Scientist: The target is a MalK-like OB fold domain-containing protein from Atribacteria: MNFIEGVLWDTSQGKLQVGHLQLEFNTSKNGGKDHKEVILGIRPENIEVSVSPKQGFFEAQSDFIEPIGNRIIIHLVAMKLKMKAKIEKIKEINKGSKVWVKFPSDRILLFDPKNGDKIFP

The starting minibinder is: MRILERFADELRRRLRSAGSEEEARSIAFRVLLRYMEEYDLDDELEEFFRARAAVVAAWRRANQ

Co-folded model of the target and the binder:
Amino acid sequence: MNFIEGVLWDTSQGKLQVGHLQLEFNTSKNGGKDHKEVILGIRPENIEVSVSPKQGFFEAQSDFIEPIGNRIIIHLVAMKLKMKAKIEKIKEINKGSKVWVKFPSDRILLFDPKNGDKIFP
Amino acid sequence: MRILERFADELRRRLRSAGSEEEARSIAFRVLLRYMEEYDLDDELEEFFRARAAVVAAWRRANQ
């Protein structure tokens, strides 16, 4: 499970700010003119990884690769944030490879950073 | 040994220093975050949240 701290949820525009990145976060719970600090949670198997740039993906770098049977765990770094993705093996991804990553909105969990209450979904 | 039992025991130990329910919930959440990352407990997330809630509730009853 990945947890990313220091994320800002802009409920008025339906965006999550992760470091310098603005991620689209379209949900029925958007609204108002609030900016909330949240902790973003996402399961490694729900992270989408591409070997080439794609719309809605952000750039990351592979730090190292862990084989686990017929899948791999990719240890990723993006903007000083460390995270793990668990995907089917892709030959083009090696240590140091540049990759593109997406957090699907329907797989994102958001938590209150002070008390740990789940605030989304 | 079950990681969930170790988690609950660590919560009880760390919560001894909590001075308020707000502090207790914060401590318990930080320990939960560490366990989820350290042990790759993706399938057990809900069990750990439930265990956290139970230990905090027990702390609240003891400190009311």

Where do they meet?

Colleague: Binder helix 2 lies across the target's hydrophobic F3, I39 and F111 and its P113–D117 loop. The following binder loop approaches target M1, R43 and E45, and helix 3 reaches target F111. All structures and binding outcomes here are computed, not measured.

Scientist: The first round is F29K. Binder F29, in helix 2, rests against target I39, F111, P113, N115 and G116. Does the variant bind more or less avidly?

Colleague: Less avidly, by prediction. No reliable pose emerges, but a charge probably suits this largely nonpolar patch poorly.

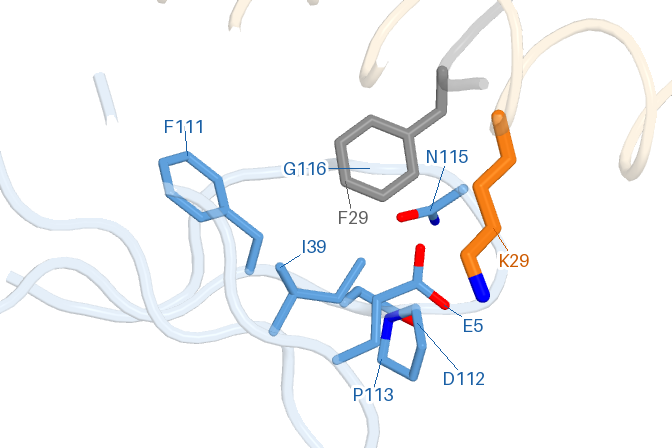
F29K near target I39 and F111, with the old side chain gray, the new one orange and target residues blue. Here and below, any dashes link polar atoms that lie close in one sampled model; the text counts only contacts that most of the models share.

Scientist: The binder's loop residue D42 hydrogen-bonds to target M1 and R43, touches P44 and sits near the like-charged E45. Would D42M strengthen the grip?

Colleague: No, the predicted grip weakens. Its placement is uncertain, though a longer side chain may fit this loop badly.

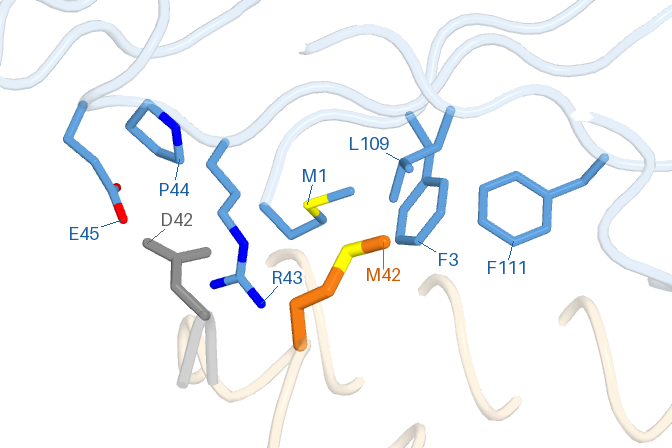
D42M, overlaid on the earlier pose, near target M1, R43 and P44.

Scientist: Binder E37, in helix 2, has no consistent target contact. Is E37N going to bind worse?

Colleague: No, about equally in the model. N37 also finds no steady partner, although binder F49 gains target F3. We keep the starting design.

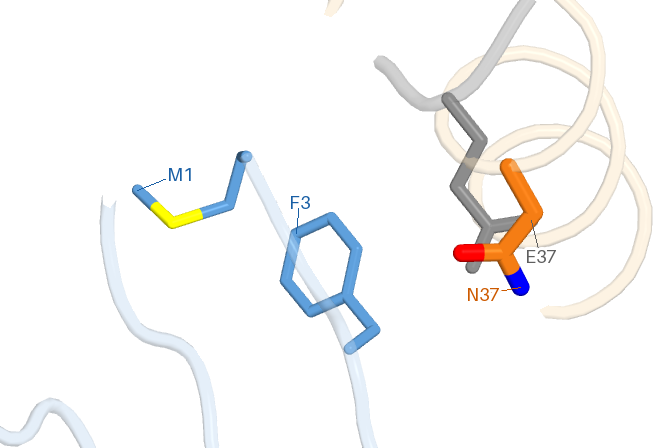
E37N near target M1 and F3.

Scientist: Binder D43, in the loop, lies near the target's negative E45. Does binding go down with D43A?

Colleague: No, it is predicted to stay level, so D43 remains. Alanine makes no lasting contact, and the repulsion it removes seems unimportant.

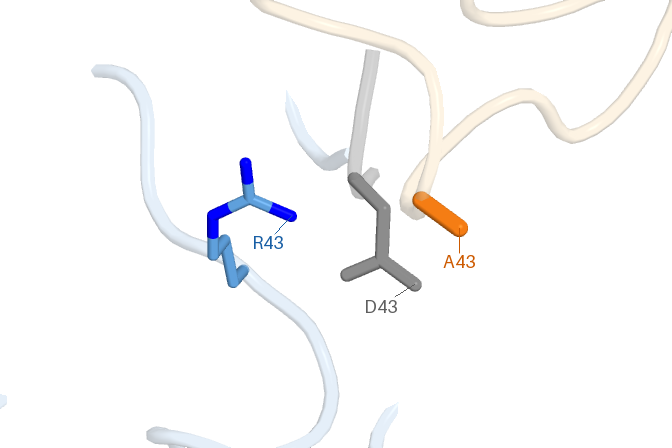
D43A beside target R43.

Scientist: Binder L33, in helix 2, leans on target F3. How does L33I affect recognition?

Colleague: Predicted recognition improves greatly, making this the current lead. I33 still meets F3, while binder R30 gains a hydrogen bond to target P113's backbone and binder M36 reaches target M1. Branching nearer the backbone may seat the helix better.

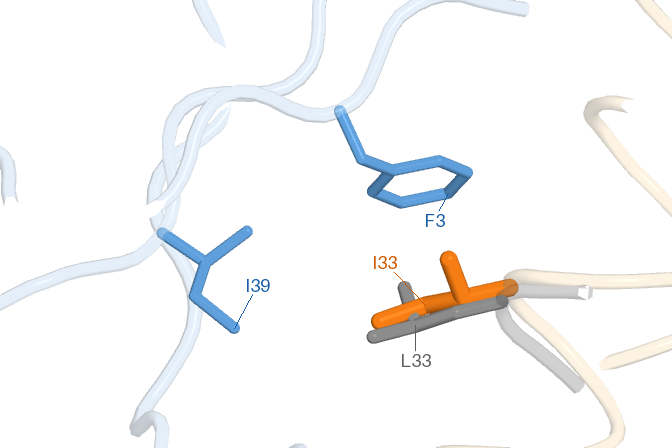
L33I with target F3 and I39.

Scientist: Binder F29 now touches target I39, F111, N115 and G116. Does F29M bind more or less avidly than the current lead?

Colleague: Far less avidly, the prediction says, with no dependable pose. Hydrophobicity alone seems insufficient; the broad, rigid ring probably matters.

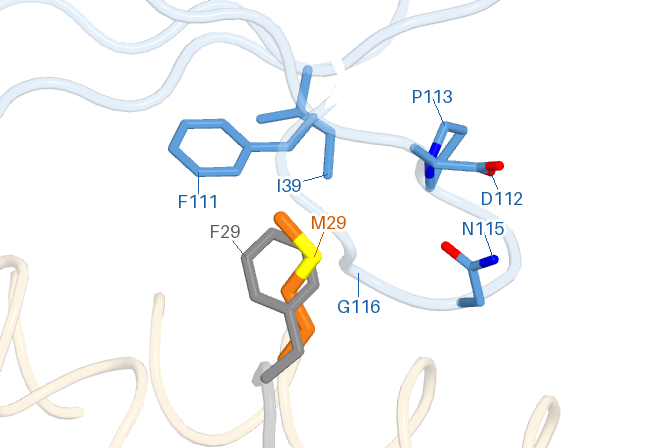
F29M with target I39, F111 and N115.

Scientist: Binder M36, in helix 2, touches target M1 and F3, and binder F49, in helix 3, touches target F111. Would M36I with F49Y tighten the grip?

Colleague: No, the modelled grip loosens. Y49 keeps F111 and hydrogen-bonds to target G116's backbone, but I36 retains only F3. Losing methionine's reach may hurt, though either mutation could be responsible.

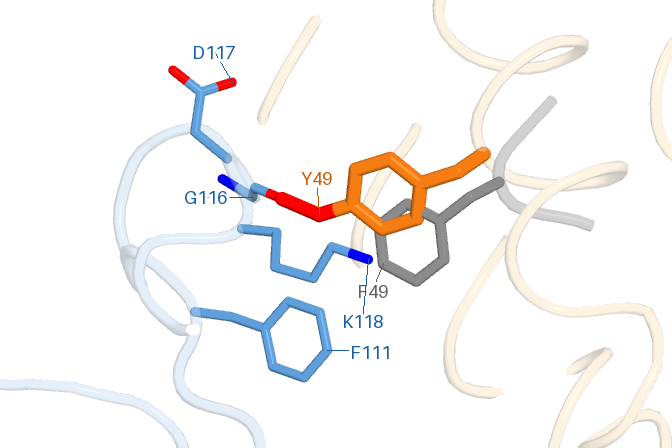
F49Y near target F111 and G116.

Scientist: Binder V31, in helix 2, has no regular target partner. Will V31T bind worse?

Colleague: Yes, worse by prediction. T31 has none either, yet binder R30 and D40 lose their links to target P113 and K84. A polar group here may disturb the binder's own packing.

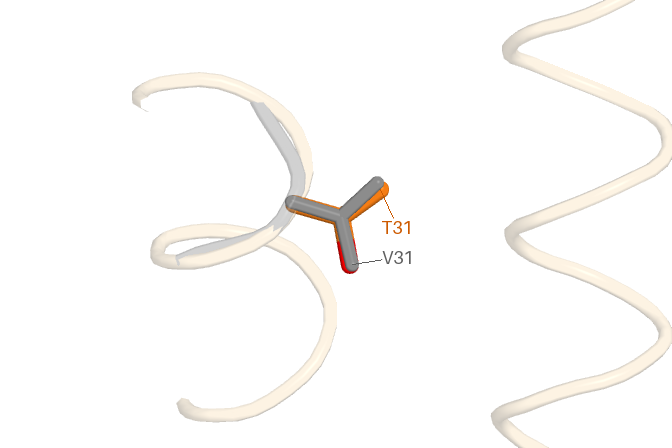
V31T, with no target residue close enough to draw.

Scientist: Binder E37 now touches target F3, while binder E46, in helix 3, has no steady contact. Does binding drop with E37Q plus E46W?

Colleague: Yes, predicted binding drops. Q37 adds a hydrogen bond to F3's backbone, and W46 lies against target L109 and K118. These gains don't explain the result.

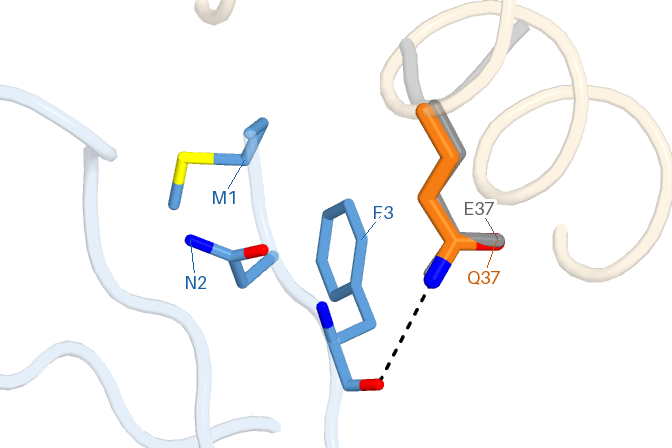
E37Q near target M1, N2 and F3.

Scientist: Binder L32, in helix 2, only grazes target F3. What does L32W do to recognition?

Colleague: Computed recognition improves greatly, and this becomes the current lead. W32 covers target F3 and F111, plausibly filling space leucine leaves open. Binder M36 gains a backbone hydrogen bond with target M1, and binder D40 switches its salt bridge from target K84 to K86.

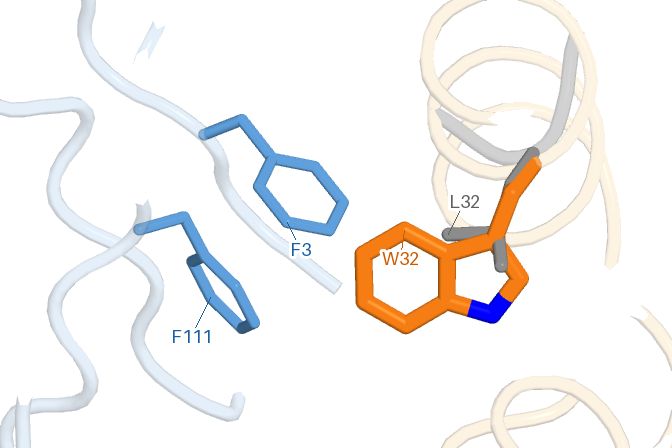
L32W with target F3 and F111.

Scientist: Binder S26, in helix 2, brushes target K114, and binder D42 still contacts target M1, R43 and P44. Is binding more or less avid with S26Y and D42G?

Colleague: More avid in the prediction, so both join the current lead. Y26 rests on K114, G42 keeps the backbone bond to R43, and binder D40 now bonds to M1's backbone. Added packing, loop flexibility or less repulsion from target E45 could each help; this round cannot separate them.

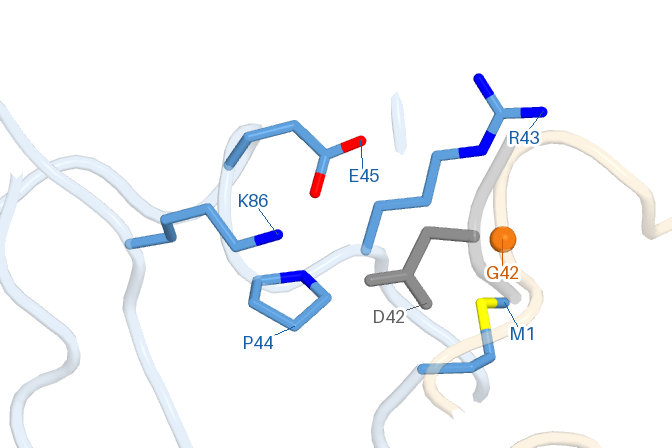
D42G near target M1, R43 and E45.

Scientist: Binder L45, in helix 3, contacts target M1. Would L45V strengthen the grip?

Colleague: No, it is expected to weaken. V45 scarcely reaches target M1 and R43, and binder E37 and D40 lose hydrogen bonds to the target's backbone. Valine is probably too short.

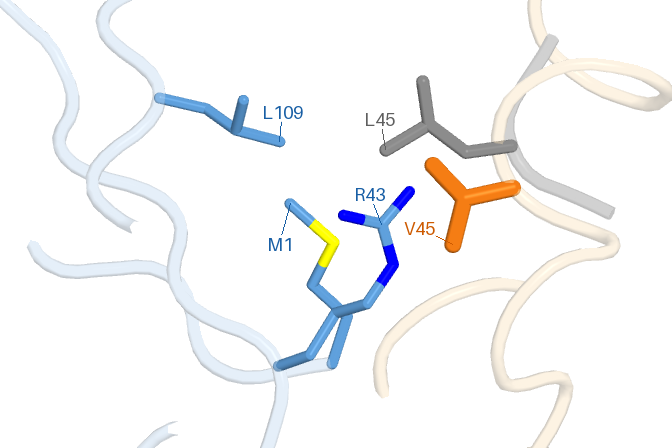
L45V with target M1, R43 and L109.

Scientist: Binder Y26 lies against target K114. Is Y26L going to bind worse?

Colleague: No, about equally, as modelled. Leucine also meets K114, suggesting that a ring is unnecessary. The current lead keeps Y26.

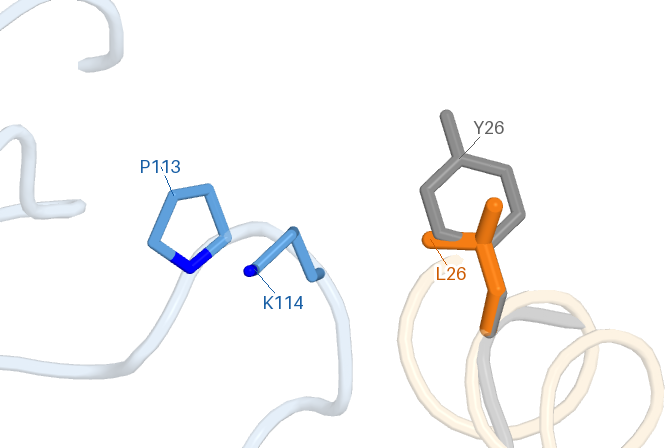
Y26L beside target P113 and K114.

Scientist: Binder R25, in helix 2, touches target N115 and pairs with D117. The binder's loop residue D40 bonds to target M1 and K86. Does binding fall with R25E and D40E?

Colleague: Yes, predicted binding falls sharply. E25 loses the salt bridge and only skims target K114 and N115, while E40 trades its partners for target K84. Charge reversal near D117 is a likely cause, but the longer loop side chain may contribute.

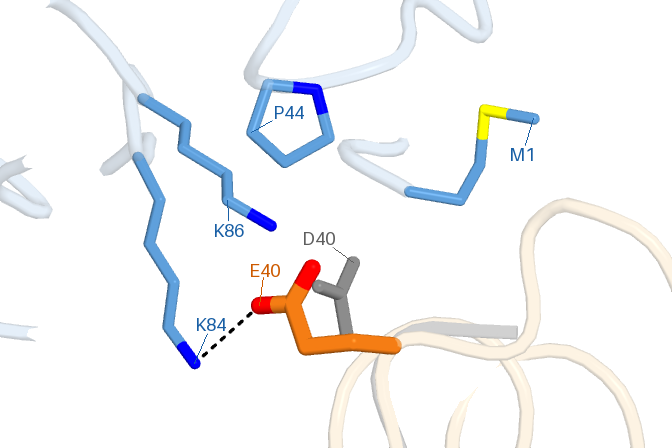
D40E near target M1, K84 and K86.

Scientist: Binder Y26 and F49 now touch target K114 and K118, respectively. How do Y26H and F49E together affect recognition?

Colleague: Predicted recognition is essentially unchanged, so neither is kept. H26 hydrogen-bonds to K114's backbone. E49 forms a salt bridge with K118 as binder E46 loses its own, perhaps an even exchange.

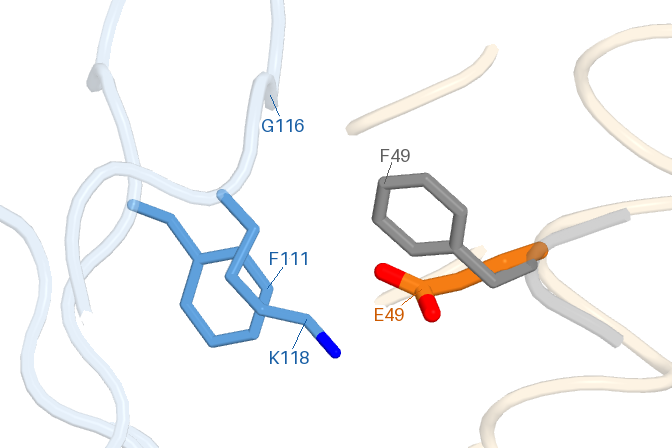
F49E with target F111, G116 and K118.

Scientist: Binder M36 touches target M1 and F3, and binder E46 pairs with target K118. Does M36I with E46L bind more or less avidly?

Colleague: Far less avidly, by prediction. Without a trustworthy pose, lost packing and a lost salt bridge are only possible explanations.

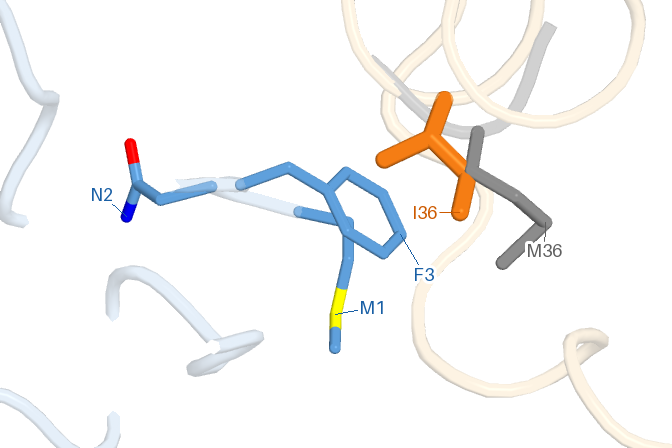
M36I, overlaid on the earlier pose, near target M1, N2 and F3.

Scientist: Which design comes out best overall?

Colleague: The one carrying S26Y, L32W, L33I and D42G, with a confidently modelled interface and far better predicted binding than the start: MRILERFADELRRRLRSAGSEEEARYIAFRVWIRYMEEYDLGDELEEFFRARAAVVAAWRRANQ

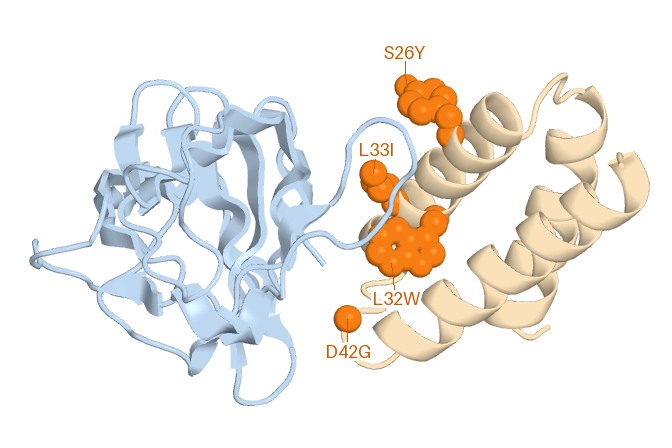
The final complex, with the target pale blue, the binder pale orange and side chains changed from the start as orange spheres.

Scientist: So what does this target want from a binder?

Colleague: The predictions favor a hydrophobic helix face over target F3, I39 and F111, with aromatic F29 and W32 and branched I33 on the binder. Binder M36 and L45 supply the reach to target M1.

Around that core, they favor binder R25, D40 and E46 opposite target D117, K86 and K118, although none is mutated alone. Binder position 26 accepts tyrosine or leucine, and glycine suits position 42, at least alongside Y26.

They argue against lysine or methionine at binder position 29, methionine at 42, a shorter side chain at 45 and a polar one at 31. Both pairs containing M36I also fare worse, as does the pair reversing the charge at 25.